# Mutating a minibinder against a Nitrospiraceae DsrE family protein

Target, a DsrE family protein from Nitrospiraceae (possibly one domain of it): MSLSLIVLIRKDPTVSQQPVEGLRIALGLSTGPNRLTIILMGNARMLVTDELSPAIMDLDTLEKYLPSIQDLQLPIVLPEGSEQSFDLDPDFSLQKKSKRDIQTLLHEADRVVVF

Starting design, an 83-residue minibinder: EVIVFGVKDEELAPPASILYELMLKLSMSDISEEEAKKILEKLLKIFLEELKERGNKKGEEKIKKIAEEAFEFFKEMKEILNN

Modelled complex:
């Protein structure tokens, strides 16, 4: 039975290990039968920039997982306008959605895991 | 269903999930911050009474902290999704 899963990451990766842990969990969930979407909001969007900030907690771990997230083209949703604040890496599957559309995704998901 | 990663205490994981789910849903509504806090406090009181009946004083301290975090989550999401 297939569920729709969202991994929602909004904490600041420079002060919390949870954003990188969220990507680790998302990669693990992607190997299962369920549909997975990653939503990055706030400063968590720095996780998919061209140049990663050295201040990111668990940066070594992040660098291990990002190639797989790219290779698998896991869907990553960001708020529209994110490219104005972050130099996003185009090698990821990035989908920019309005805040209203993000609310709809959150309402319709079977499960949301929050980081 | 909203799952809060990092709450491993079996007795606290269900109430934490309920608190966060409520806060997420309220953050996507027109509710005021003041009204959301009143609803959160009523629900927190119920969970505190259940933990007190079980004599779980550490659980009482933890669920209060979780509720504070859930309210911060509400404020963060309301700003992100409505502004």
């Amino acid at each position: 039975m297939s569920l729709s899963l969202i991994v929602l990451i909004r904490k600041d990766p420079t002060v919390s290990q949870q954003p990188v842990e969220g990507l680790r969990i998302a990669l693990g969930l992607s190997t299962g039968p369920n549909r997975l979407t990653i939503i990055l909001m706030g400063n968590a969007r720095m996780l998919v920039t061209d140049e990663l900030s050295p201040a990111i907690m668990d940066l070594d771990t992040l660098e291990k997982y990002l190639p797989s997230i790219q290779d698998l083209q896991l869907p990553i949703v960001l708020p529209e306008g994110s490219e104005q604040s972050f130099d996003l890496d185009p090698d990821f599957s990035l989908q920019k959605k309005s805040k209203r559309d993000i609310q709809t995704l959150l309402h319709e998901a079977d499960r949301v895991v929050v980081f | 269903e909203v799952i809060v990663f990092g709450v491993k205490d079996e007795e606290l994981a269900p109430p934490a999930s309920i608190l966060y789910e409520l806060m997420l849903k309220l953050s996507m509504s027109d509710i005021s911050e003041e009204e959301a806090k009143k609803i959160l406090e009523k629900l927190l009181k119920i969970f505190l009474e259940e933990l007190k009946e079980r004599g779980n004083k550490k659980g009482e301290e933890k669920i209060k902290k979780i509720a504070e975090e859930a309210f911060e989550f509400f404020k963060e999401m309301k700003e992100i999704l409505n502004n």

The site on the target included its last strand, from Arg111 to Phe115, and a helix bearing Lys99, Ile102, Gln103, Leu106 and His107. Target Leu8, Met41 and Pro79 added nonpolar surface, and Arg10 and Lys11 formed a positively charged loop. The binder faced the site with its first strand and its first and third helices.

All structures and binding effects described here were computed, and none of the binders was made or tested. Each variant was built on the best design so far and compared with it.

## 1. F5G + I80A

F5G + I80A came out ahead of the starting design in the prediction and was carried forward. Phe5, in the loop after the binder's first strand, had rested against target Glu21, Ile25 and Phe115. Glycine gave up that packing and formed a backbone hydrogen bond with target Val114, perhaps because the main chains could now approach more closely.

In the binder's third helix, Ala80 only grazed target Met41 and Lys99, which Ile80 had engaged, while binder Tyr20 gained contact with target Val114.

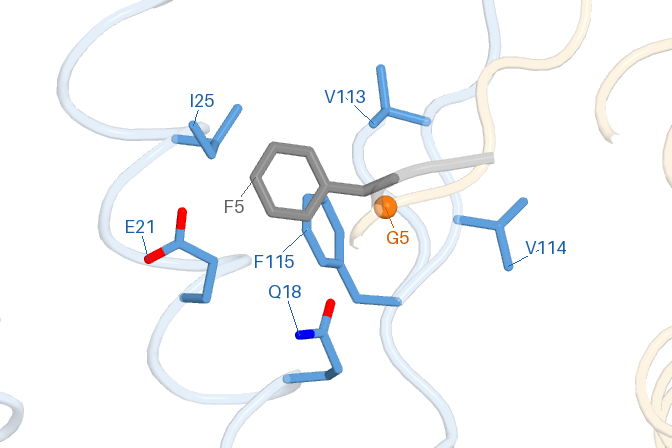
F5G near target Glu21, Ile25, Val114 and Phe115, with the old side chain in gray, the new one in orange and target residues in blue. Each close-up shows one of several predicted models, with close polar atoms joined by dashes; a bond that most other predictions lack is treated as absent in the text.

## 2. E69D + A80Y

Predicted affinity was higher with E69D + A80Y, and both third-helix mutations were kept. Binder Glu69 had lacked a stable partner, whereas Asp69 formed salt bridges with target Arg10 and Lys11. The broad ring of Tyr80 lay against target Met41, Pro79 and Lys99, covering more surface than alanine had. Either change could explain the gain.

The binder also shifted. Its Ser17 and Glu21 engaged target Arg111, and its Glu1 let go of target Asp110, Arg111 and Val112.

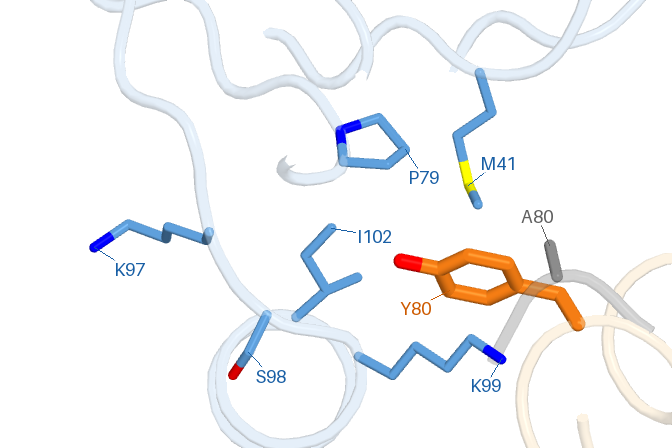
A80Y beside target Met41, Pro79, Lys99 and Ile102.

## 3. Y20F + F47M

Y20F + F47M left predicted affinity about the same and was not kept. In the binder's first helix, Phe20 met target Val114 as tyrosine had, suggesting that the hydroxyl added little. Position 47, in the second helix, made no lasting target contact with either side chain.

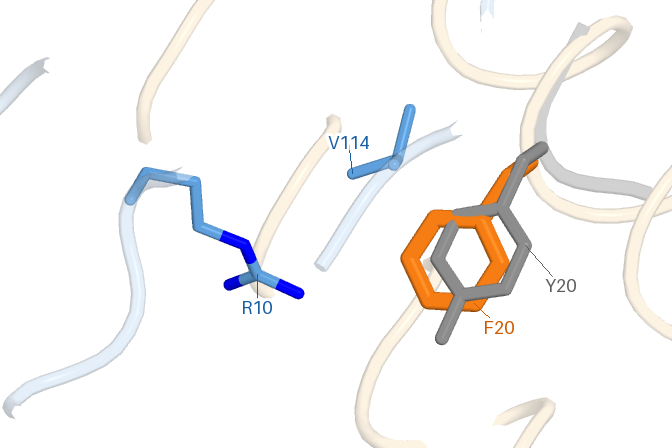
Y20F with target Arg10 and Val114.

## 4. E21K + L24Y + F73I + E76D

E21K + L24Y + F73I + E76D fell far behind in the prediction and was discarded. Reversing the charge of binder Glu21 removed its salt bridge to target Arg111. Binder Phe73 had spanned target Leu8, Arg10 and Val114, but the smaller isoleucine reached only Arg10.

Binder Tyr24 touched target Val114 in place of Leu106 and Val112, while Asp76 preserved the salt bridge to target Arg10. The whole binder moved too, so no single mutation could be blamed.

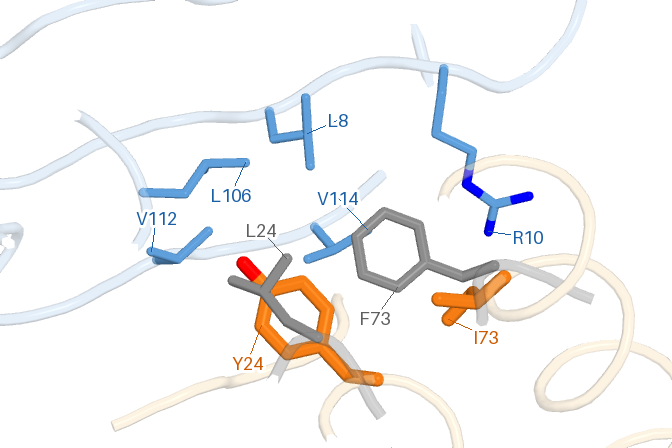
F73I and L24Y among target Leu8, Arg10, Leu106, Val112 and Val114.

## 5. S17D + Y80A

With S17D + Y80A, predicted affinity was lower, and the best design so far stood. Binder Asp17 lost the hydrogen bond that serine had made to target Arg111 and, despite its negative charge, formed no salt bridge there. Ala80 merely brushed target Met41 and Lys99. Losing the tyrosine's packing was a plausible cause, though the serine may also have mattered.

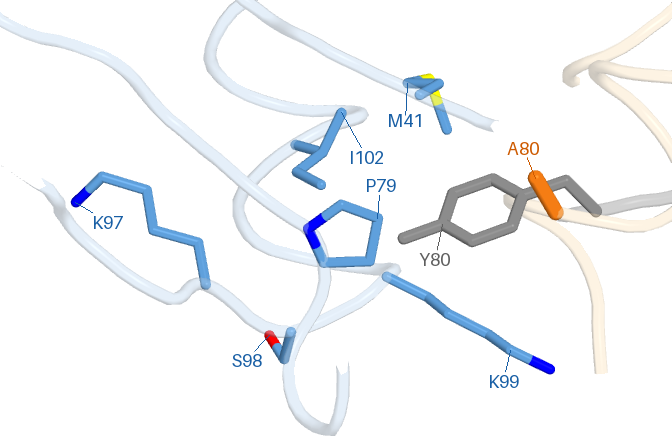
Y80A with target Met41, Pro79 and Lys99.

## 6. M28E + N83R

M28E + N83R came out about level in the prediction and was set aside. In the binder's first helix, Glu28 retained methionine's contacts with target Gln103 and His107 and added a hydrogen bond to the histidine. At the binder's C-terminus, Arg83 put a positive charge near target Lys99, where Asn83 had made a backbone hydrogen bond. The effects may have cancelled, or both may have been small.

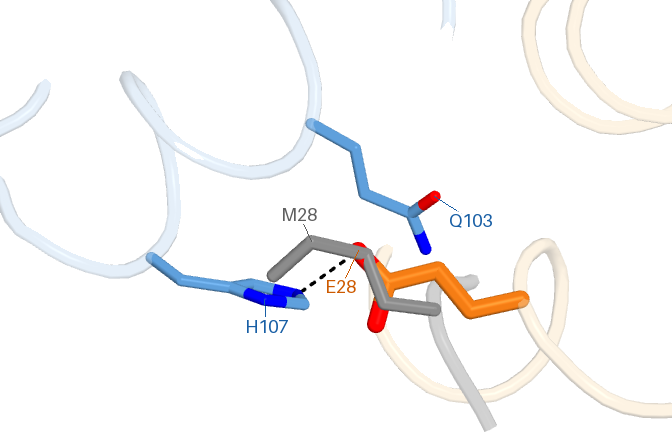
M28E next to target Gln103 and His107.

## 7. V4I + G5F + P15L + Y80I

Predicted affinity was much lower for V4I + G5F + P15L + Y80I, which was dropped. Binder Ile80 still met target Met41 but lost the tyrosine's contacts with Pro79 and Lys99. Binder Phe5 placed a ring against target Val114, and the binder changed position.

Binder residue 4 stayed at the fringe of the interface and residue 15 outside it, making positions 5 and 80 the likelier causes.

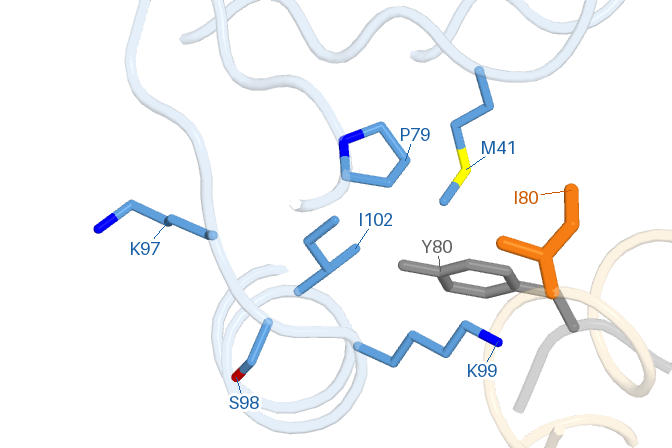
Y80I near target Met41, Pro79 and Lys99.

## 8. E1G + Y20F + K65E + N82Q

E1G + Y20F + K65E + N82Q had higher predicted affinity and became the best design so far. Binder Glu1 had been detached, but Gly1 made backbone hydrogen bonds with target Asp110 and Val112. Binder Ile3 continued the pairing with target Val112 and Val114 and leaned on Val113, although binder Ser17 and Glu21 released target Arg111.

Binder Phe20 stayed on target Val114, and residues 65 and 82 had no stable contacts before or after. Better strand pairing was thus a reasonable explanation, although E1G was not tried alone.

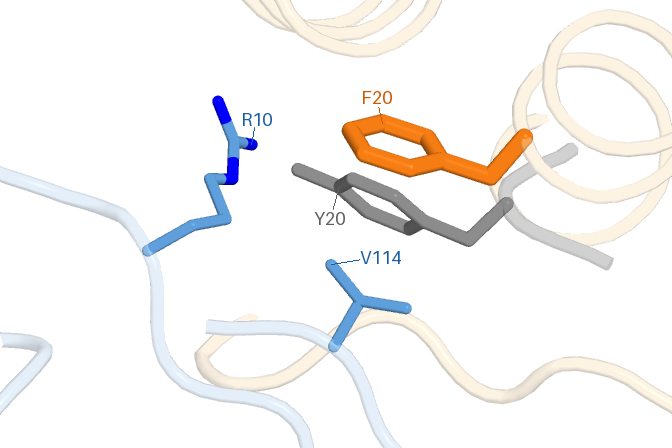
Y20F beside target Arg10 and Val114.

## 9. F20L + Y80M

The prediction put F20L + Y80M far behind, and neither mutation was retained. Binder Leu20 still touched target Val114, and Met80 held target Met41, Lys99 and Ile102, losing only Pro79. These modest changes did not fully explain so large a drop. Flat, rigid rings may have covered these surfaces better than flexible aliphatic chains.

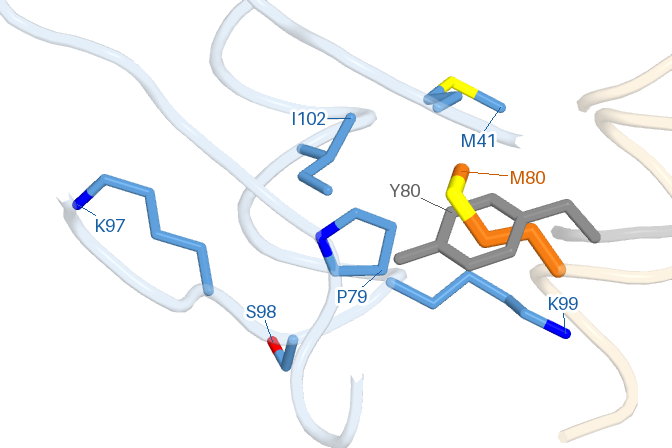
Y80M among target Met41, Pro79, Lys99 and Ile102.

## 10. M28F + I46E

M28F + I46E gave higher predicted affinity and was carried forward. Binder Met28 had lain against Gln103 and Leu106 of the target helix. Phe28 met Gln103 and His107, whose flat groups can suit an aromatic ring. Binder residue 46, in the second helix, made no persistent target contact in either form, but glutamate there could have helped indirectly.

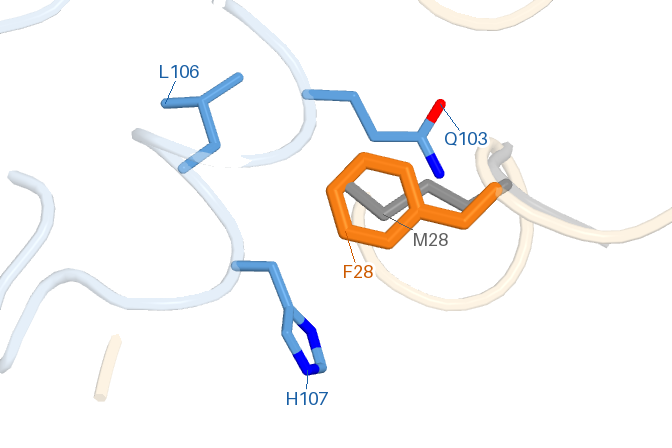
M28F with target Gln103, Leu106 and His107.

## 11. F28M + K62E

Predicted affinity was essentially unchanged by F28M + K62E, so Phe28 and Lys62 stayed in the binder. Met28 kept contact with target Gln103 and lost His107, while binder residue 62 remained outside the interface. This cast doubt on the ring as the source of the previous gain, unless K62E offset its removal.

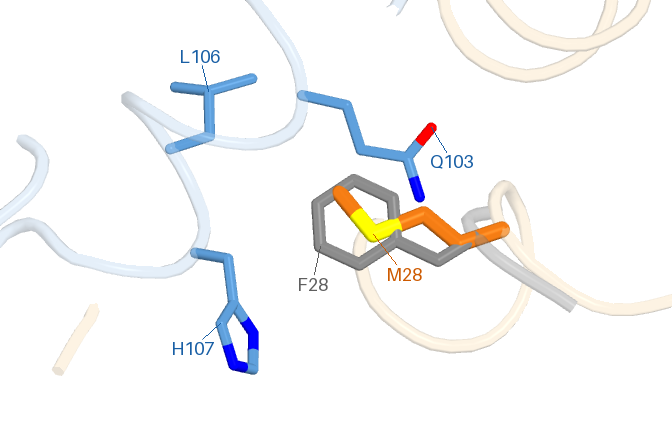
F28M near target Gln103, Leu106 and His107.

## 12. G5R + E76L

G5R + E76L had far lower predicted affinity and was not adopted. Binder Arg5 lay across target Ile25, Val113 and Phe115 but lacked glycine's backbone hydrogen bond to Val114. Binder Leu76 still touched target Arg10 but, being uncharged, could not keep the salt bridge. Both mutations traded a polar interaction for packing, and either trade may have been costly.

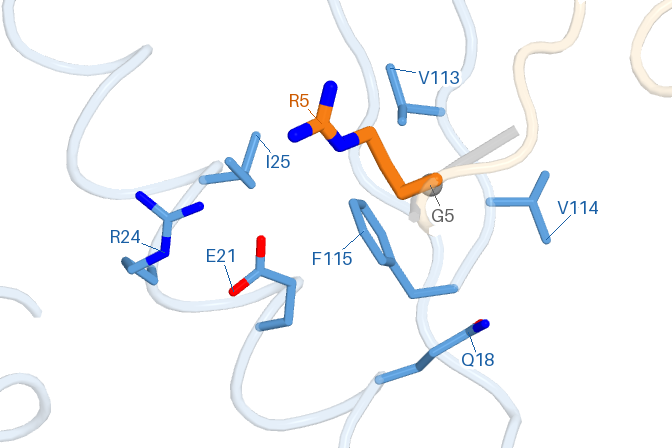
G5R beside target Ile25, Val113, Val114 and Phe115.

## 13. G1A + N83S

G1A + N83S roughly tied in the prediction with the best design so far, which stayed in place. Binder Ala1 made the same backbone hydrogen bonds with target Asp110 and Val112 as glycine, so a methyl group appeared to fit. Binder Ser83 added a hydrogen bond to target Lys99 without evident benefit.

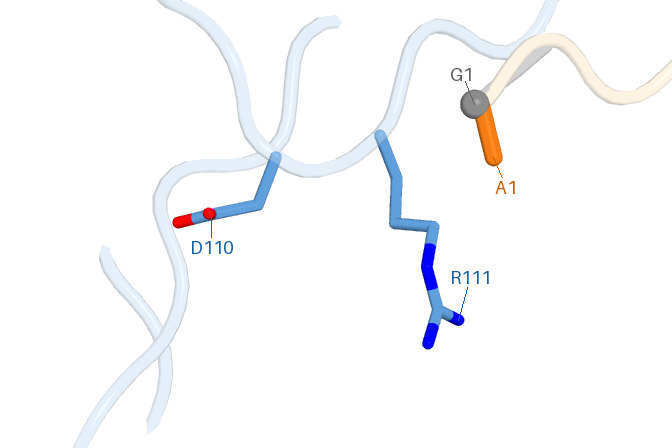
G1A next to target Asp110 and Arg111.

## 14. L81A + N83S

L81A + N83S came out behind in the prediction and was left out. Leu81, near the end of the binder's third helix, had rested on target Gln103, a contact that alanine lost. Binder Ser83 no longer held target Lys99, and binder Phe28 left target His107. Since N83S had been tolerated in variant 13, shortening the leucine was the more likely cause.

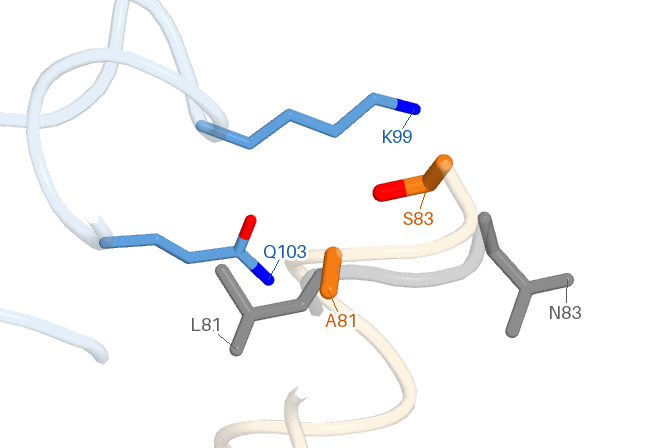
L81A and N83S with target Lys99 and Gln103.

## 15. F20Y + Y80I

F20Y + Y80I sent predicted affinity sharply lower and was discarded. Binder Tyr20 stayed on target Val114 and gained a hydrogen bond to Arg10. Binder Ile80 kept target Met41 and Lys99 but lost Pro79 and Ile102. Tyrosine and phenylalanine had seemed interchangeable at position 20 in variant 3, which pointed to the missing ring at position 80.

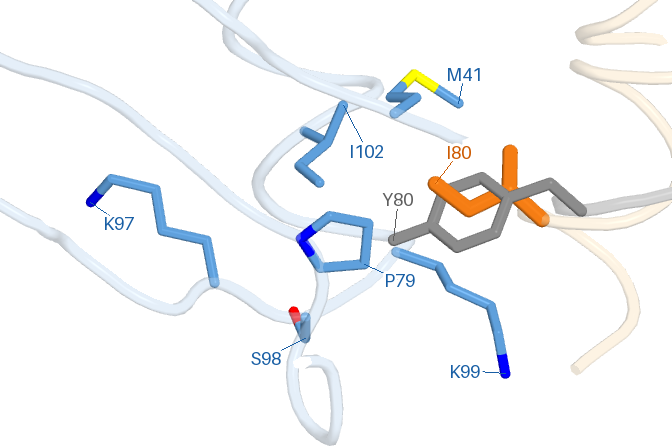
Y80I among target Met41, Pro79, Lys99 and Ile102.

## 16. V2I + G5F + E46I + D69E

V2I + G5F + E46I + D69E finished far behind in the prediction and was not kept. Binder Phe5 pressed against target Val114 and Phe115 in place of glycine's backbone hydrogen bond. Binder Glu69 paired with target Lys11 alone, whereas the shorter aspartate had also held Arg10. Either loss could have contributed. Binder residue 2 gave up only glancing contacts, and residue 46 still had no stable ones.

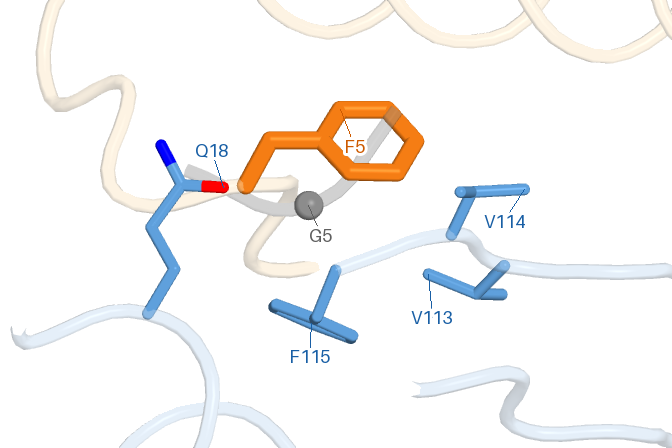
G5F near target Gln18, Val113, Val114 and Phe115.

## 17. V2G + F73Y + M77I + Y80L

For V2G + F73Y + M77I + Y80L, predicted affinity was much lower, and the variant was dropped. In the binder's third helix, Tyr73 lost target Leu8 and only skimmed Arg10 and Val114, Ile77 left target Met41, and Leu80 met target Arg10 and Met41 without reaching Pro79, Lys99 or Ile102.

Binder residue 2 remained marginal, but the binder shifted and its Gly1 and Ile3 lost backbone bonds to the target. Poorer helix packing, a more flexible strand or both may have been responsible.

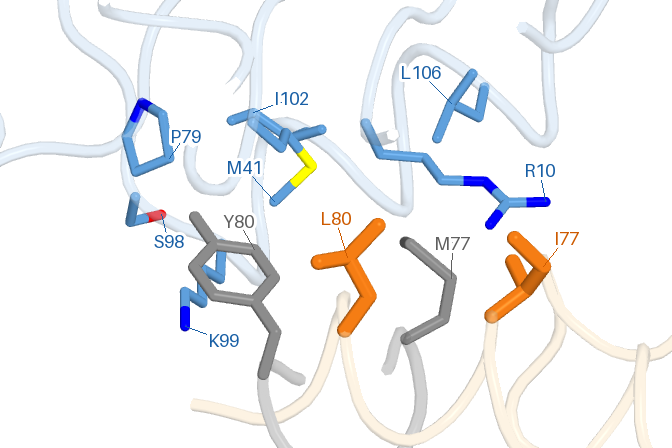
Y80L and M77I with target Arg10, Met41, Pro79, Lys99 and Ile102.

## The best design overall

Variant 10 was the best, with far higher predicted affinity than the start and a confidently modelled interface. It carried E1G + F5G + Y20F + M28F + I46E + K65E + E69D + I80Y + N82Q.

Final sequence: GVIVGGVKDEELAPPASILFELMLKLSFSDISEEEAKKILEKLLKEFLEELKERGNKKGEEKIKEIAEDAFEFFKEMKEYLQN

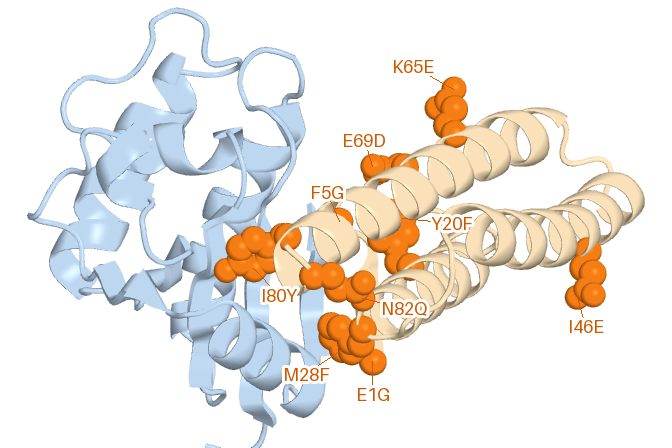
The whole final complex, with the target in pale blue, the binder in pale orange and side chains that differ from the start as orange spheres.

## What this target wants from a binder

The predictions favored a binder strand paired through positions 1, 3 and 5 with the backbone of target Asp110, Val112 and Val114. Glycine or alanine suited position 1, and isoleucine filled position 3. Glycine suited position 5, where bulky phenylalanine and arginine appeared best avoided.

On the binder's third helix, they favored Tyr80 over target Met41, Pro79, Lys99 and Ile102, supported by nonpolar Phe73, Met77 and Leu81. Acidic Asp69 and Glu76 complemented the target's loop at Arg10 and Lys11. On the first helix, an aromatic residue at position 20 seemed to suit target Val114, while position 28 was more tolerant.

Every variant that replaced binder Tyr80 with an aliphatic residue, or altered Phe73 or Glu76, came out behind in the prediction, making these the other main changes to avoid. Because mutations always came in groups, each preference for a single position remained an inference.